The target is the small subunit of assimilatory nitrite reductase (NAD(P)H) from Acidobacteriota.

Target sequence: MSWIRITNAADFPLREGRAVTLGGEEIAIFNLGERFLAVSNRCPHRGGPLADGILSGDSVVCPLHAWKVCLTSGEVKRPPEQDACARTFPVKVVDGVVHVQWAAVQAEAA

Starting antibody Fv, numbered sequentially along each chain: VH: EVQLVESGGVLVKPGGSLKLSCAASGFTFDDFRMSWVRQTPEKRLEWVATIKSSGSIAYYTDDVKGRFTVSRDNARNNLFLQMSHLRSEDTGIYYCSRPLSSNGFAFWGRGTTLTVSS VL: DIQMTQSPTSLSVSVGETVTITCRISENADYRLAWYQQKEGKSPQLLVYAISNLEDGVPSRFSGSGSGTQYSLKINSLQSEDFGNYYCQHNRLSRDTFGGGTKVEIK

All structures and changes in binding described here come from prediction, not measurement.

## Design 1

The mutations are VH K52Y + S54N + S101P and VL Y31W. Originally, VH K52 hydrogen-bonds to the backbone of target Q82, VH S54 grazes target P80, VH S101 hydrogen-bonds to target T88, and VL Y31 rests against target R87.

Relative to the start, the set is predicted to be strongly deleterious. No reliable binding pose emerges, so the loss of those hydrogen bonds is only a possible cause. The starting antibody remains the working design.

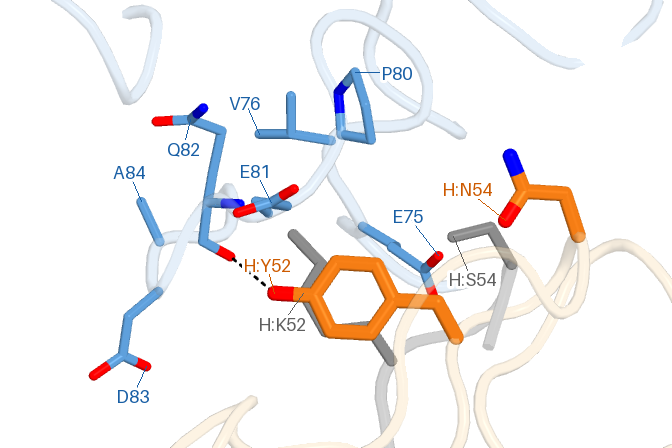
VH K52Y + S54N near target P80 and Q82, with old side chains gray, new ones orange and target residues blue. Dashes in these pictures mark polar contacts in a single prediction; the description keeps to bonds found in a majority of the models.

## Design 2

VL Y31T + I51V + L54S + S94T alters four residues. The first two lie against target R87 and V105, and the others brush target Q101 and D83.

The predicted effect is deleterious. VL T31 meets target V105 instead of R87, while VL V51 and S54 make no lasting contact. The smaller side chains probably cover this surface less well.

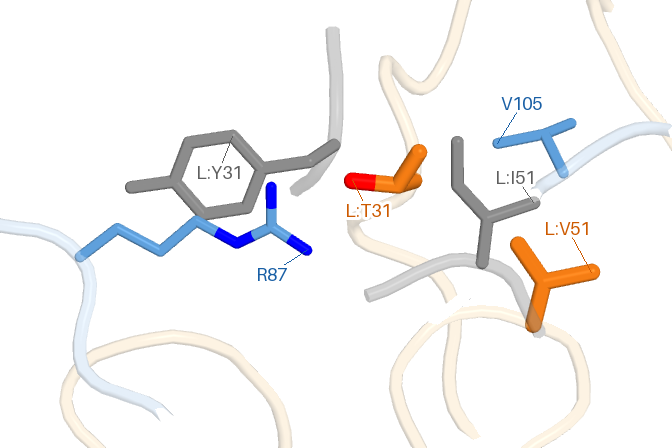
VL Y31T + I51V beside target R87 and V105.

## Design 3

VH L100H + N103Y and VL D30E replace three residues that have no stable contact with the target.

Together they are predicted to be strongly deleterious. The complex cannot be modelled with confidence, and the contacts do not reveal which mutation is responsible.

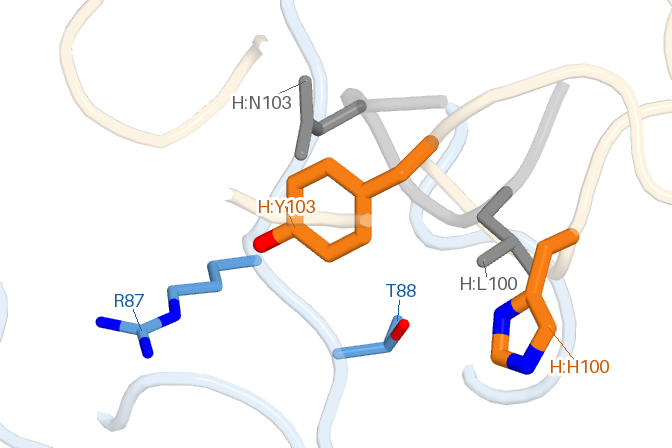
VH L100H + N103Y with target R87 and T88.

## Design 4

This design carries VH D31G + S102T and VL N53S + L93I. VH D31 forms a salt bridge with target K77 and also contacts target C70 and S73. VL L93 leans on target D83, and the other two residues make only glancing contact.

The combination is predicted to be highly deleterious, and its pose is uncertain. Glycine cannot form the salt bridge, which may contribute.

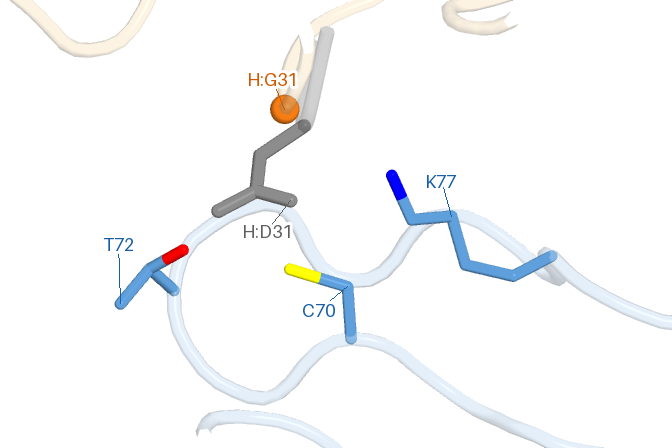
VH D31G near target C70, T72 and K77.

## Design 5

VH L100H now comes with VL E55A + L93G. Of the old residues, only VL L93 has a steady partner, target D83.

These mutations are predicted to be beneficial, and all three enter the working design. VH H100 fits against target S73 and T88, hydrogen-bonding to the S73 backbone and to T88. VH K52 gains a salt bridge to target E75. Target D83 loses its hydrogen bond to VH Y59 but gains one to the backbone of VL S94. Histidine's polar ring plausibly suits this hydroxyl-rich patch better than leucine, although its contribution is not isolated.

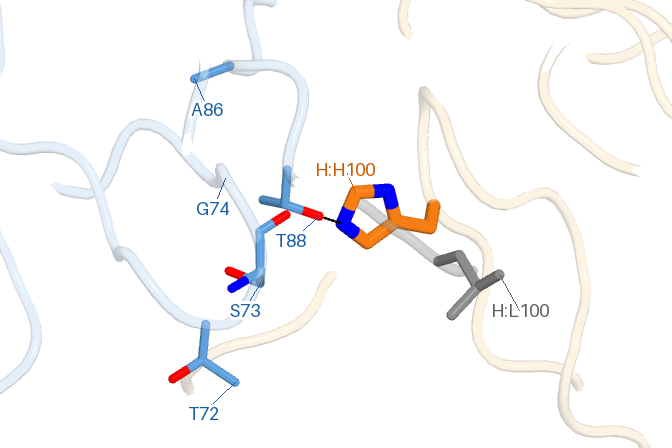
VH L100H among target T72, S73 and T88.

## Design 6

The mutations are VH H100L + N103D and VL D30E. In the working design, VH H100 hydrogen-bonds to target S73 and T88, VH N103 also bonds to T88, and VL D30 has no regular partner.

A strongly deleterious effect is predicted, with no dependable pose. Leucine cannot supply histidine's side-chain hydrogen bonds, but VL D30E, shared with design 3, is also a suspect.

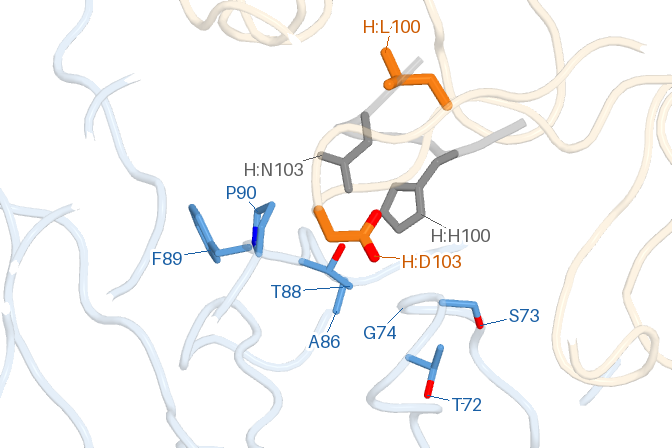
VH H100L + N103D laid onto the working design's pose, near target S73, T88 and P90.

## Design 7

In VL Y49H + N53D + S94A, the outgoing tyrosine hydrogen-bonds to target Q101, the asparagine skims target M1 and A103, and the serine hydrogen-bonds to target D83.

This set is predicted to be markedly deleterious, and the antibody cannot be placed reliably. Removing two hydroxyl groups may cost useful hydrogen bonds.

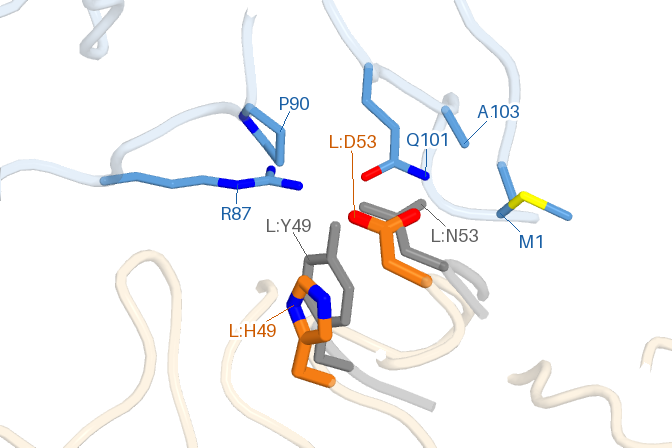
VL Y49H + N53D near target M1, Q101 and A103.

## Design 8

VH F32Y + R33E + S102D is paired with VL S52R. VH F32 covers target T72 and S73, while VH R33 forms salt bridges with target E75 and D83. VH S102 contacts target R87 and T88, and VL S52 grazes target A103 and A104.

The result is predicted to be strongly deleterious. VH Y32 keeps the ring contacts, VH D102 gains a salt bridge to target R87, and VL R52 reaches target A104 and A107. However, VH E33 puts a negative charge beside target E75. Turning attraction into repulsion there probably outweighs the gains.

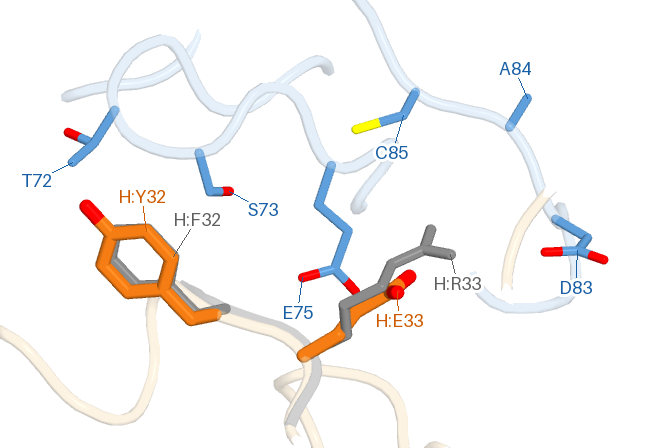
VH F32Y + R33E with target T72, S73, E75 and D83.

## Design 9

Next come VH D31E + R33K + Y59R and VL S52A. VH D31 pairs with target K77, and VH R33 with target E75 and D83. VH Y59 rests on target D83, while VL S52 hardly reaches the target.

The mutations are predicted to be highly deleterious and yield no trustworthy pose. Charge is conserved at VH 31 and 33, so side-chain length and shape may matter too, though the other mutations could be responsible.

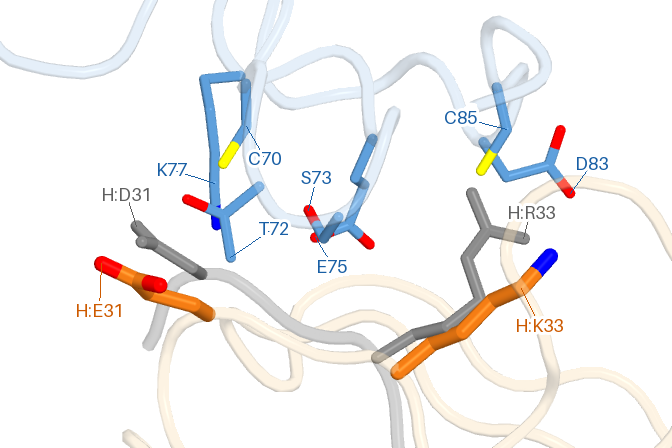
VH D31E + R33K near target E75, K77 and D83.

## Design 10

This design tests VH D30E + F32Q + S54T + Y59F. The backbone of VH D30 hydrogen-bonds to target K77, and VH F32 covers target T72 and S73. VH S54 brushes target P80, and VH Y59 lies on target D83.

The change is predicted to be deleterious. VH F59 keeps its contact, but VH E30 and Q32 only skim their partners, and VH K52 loses its salt bridge to target E75. A looser fit around CDR-H1 and E75 is a likely explanation.

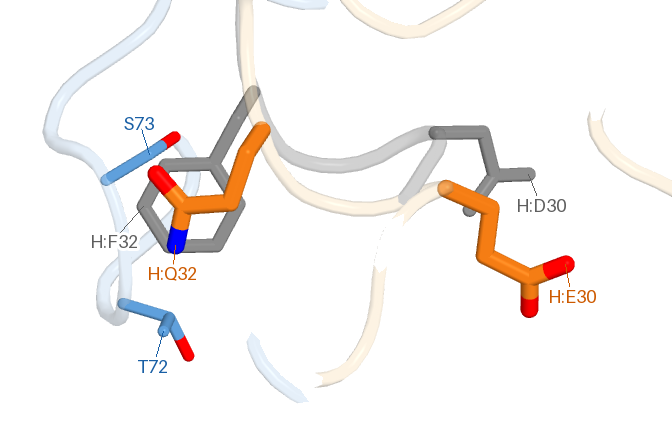
VH D30E + F32Q with target T72 and S73.

## Design 11

VH S53H + S101D accompanies VL Y31K + Y49L. VH S53 hydrogen-bonds to target E75 through both backbone and side chain, and VH S101 touches target C85. The two VL tyrosines contact target R87 and Q101, respectively.

The predicted outcome is strongly deleterious, with the pose unresolved. Histidine may be too bulky beside target E75, and lysine may repel target R87.

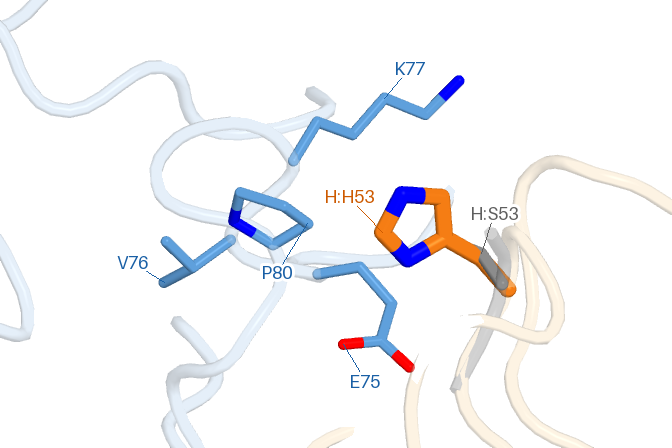
VH S53H near target E75, V76 and K77.

## Design 12

The mutations are VH P99F + N103Y and VL L33F + N53S. VH N103 hydrogen-bonds to target T88, VL N53 grazes target M1 and A103, and the other two have no lasting contact.

The set is predicted to be strongly beneficial and is carried into the working design. VH Y103 now lies against target P90, a favorable kind of pairing between aromatic and proline rings. The other new residues touch the target lightly or not at all. Nearby, VH H100 and S101 gain hydrogen bonds to the backbone of target T72 and S73, respectively. CDR-H3 may therefore be better seated, but no single mutation can take the credit. VH N103Y and VL N53S also appear in designs 3 and 4, so a rejected set does not rule out its members.

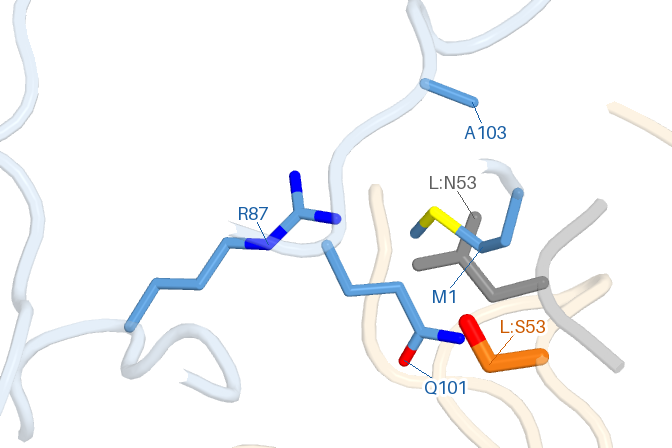
VL N53S with target M1, Q101 and A103.

## Design 13

VH R33L is combined with VL Y31H + I51T. VH R33 bridges target E75 and D83 and hydrogen-bonds to the backbone of target A84. VL Y31 rests on target R87, and VL I51 brushes target V105.

This is predicted to be strongly deleterious. The pose shifts, VL H31 moves to target V105, and VH S56 loses target P80. VH L33 still touches target E75 but cannot balance its charge, which probably removes an anchor.

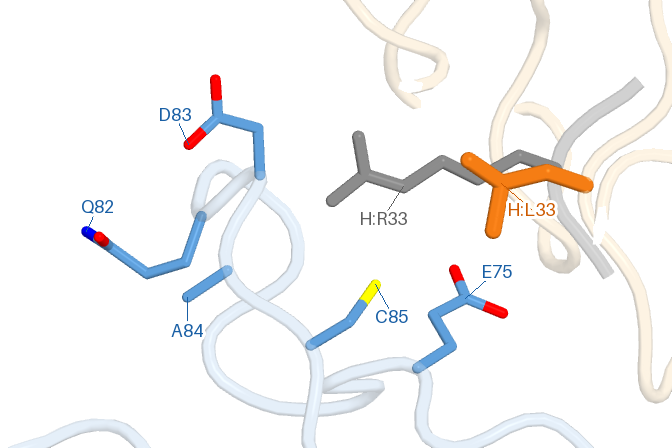
VH R33L beside target E75, D83 and A84.

## Design 14

VH F32L + Y103W and VL Y49F alter three aromatic residues. VH F32 covers target T72 and S73, VH Y103 meets target P90, and VL Y49 hydrogen-bonds to target Q101.

A markedly deleterious effect is predicted. VH W103 retains its contact, but VH L32 loses target T72, and VL F49 lacks the hydroxyl needed to bond to target Q101. The backbone bond between VH S101 and target S73 also disappears. These losses plausibly add up.

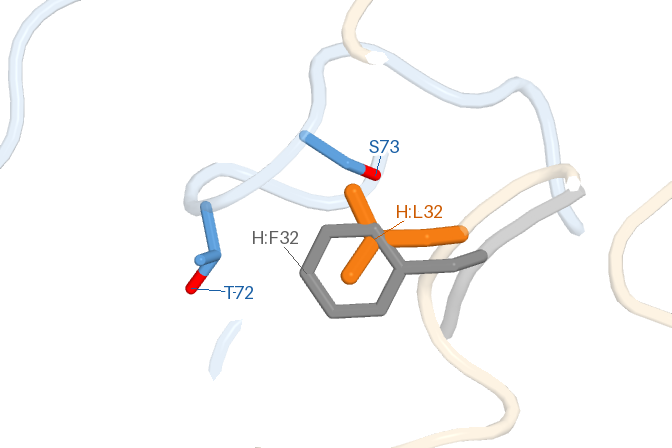
VH F32L next to target T72 and S73.

## Design 15

Here the set is VH S53N + S54M + Y59R + S101T. The first three positions contact target E75, P80 (faintly) and D83. VH S101 nestles against target G74 and C85 and hydrogen-bonds to the backbone of target S73 and A86.

These mutations are predicted to be deleterious. VH R59 gains a salt bridge to target D83, but VH N53 and T101 lose the hydrogen bonds that the serines make. Both sites may be too tight for larger side chains.

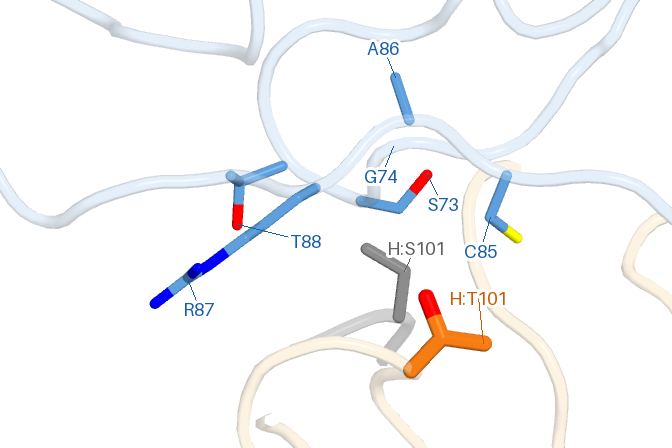
VH S101T among target S73, G74, C85 and A86.

## Design 16

VH F99P + Y103D and VL S53N restore two starting residues and introduce an aspartate. VH Y103 lies against target P90, while VH F99 and VL S53 just reach target C85 and M1.

The combination is predicted to be highly deleterious. Neither new VH residue holds a contact, and VH S101 loses a hydrogen bond to target S73. This suggests that one or both aromatic rings help seat CDR-H3.

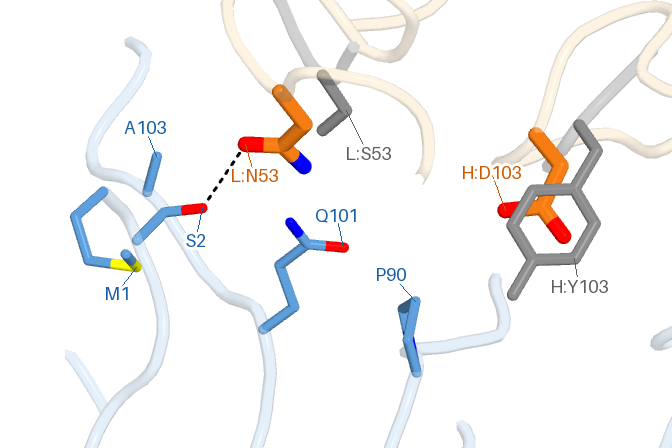
VH Y103D and VL S53N with target M1, P90 and Q101.

## Design 17

VH D31N + R33L comes with VL Y31H. VH D31 pairs with target K77, VH R33 pairs with target E75 and D83, and VL Y31 leans on target R87.

The effect is predicted to be strongly deleterious. VL H31 stays on target R87 and VH N31 keeps its backbone bond to target S73, but both VH positions lose their salt bridges. As in design 13, lost charge pairing is the likely cause.

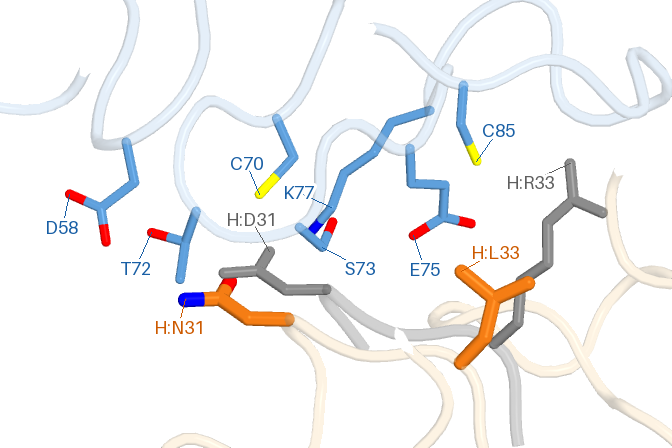
VH D31N + R33L near target S73, E75 and K77.

## What the target wants

The best design overall is design 12. Relative to the start it carries VH P99F + L100H + N103Y and VL L33F + N53S + E55A + L93G, which together are predicted to be strongly beneficial and give a confidently modelled interface.

Final sequence: VH: EVQLVESGGVLVKPGGSLKLSCAASGFTFDDFRMSWVRQTPEKRLEWVATIKSSGSIAYYTDDVKGRFTVSRDNARNNLFLQMSHLRSEDTGIYYCSRFHSSYGFAFWGRGTTLTVSS VL: DIQMTQSPTSLSVSVGETVTITCRISENADYRFAWYQQKEGKSPQLLVYAISSLADGVPSRFSGSGSGTQYSLKINSLQSEDFGNYYCQHNRGSRDTFGGGTKVEIK

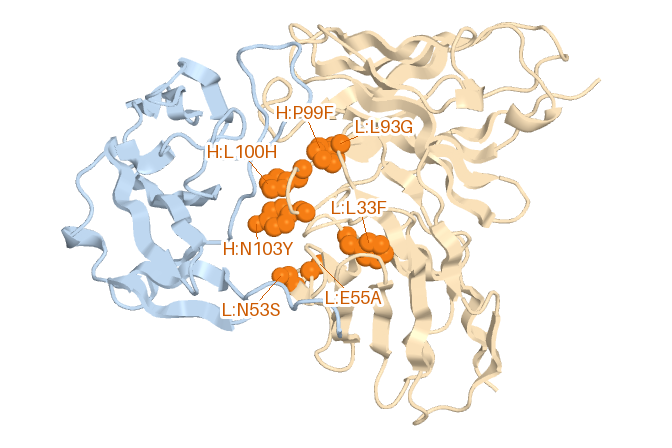
The final complex, with the target pale blue, the binder pale orange and side chains that differ from the start as orange spheres.

Because mutations come in groups, the preferences at single positions are inferences. The predictions favor matched charges: arginine at VH 33 for target E75 and D83, lysine at VH 52 for target E75, and aspartate at VH 31 for target K77. They also favor hydrogen bonds from closely fitting residues, with serine at VH 53 beside target E75, and histidine at VH 100 and serine at VH 101 along the target backbone at T72 and S73.

Aromatic rings complete the preferred surface: phenylalanine at VH 32 over target T72 and S73, and tyrosines at VH 103, VL 31 and VL 49 for target P90, R87 and Q101, respectively.

The predictions argue against removing or reversing the charges at VH 31 and 33, enlarging the two serines, or trading the contacting rings for smaller side chains. In the designs that gain a salt bridge elsewhere, that gain is not predicted to make up for such losses.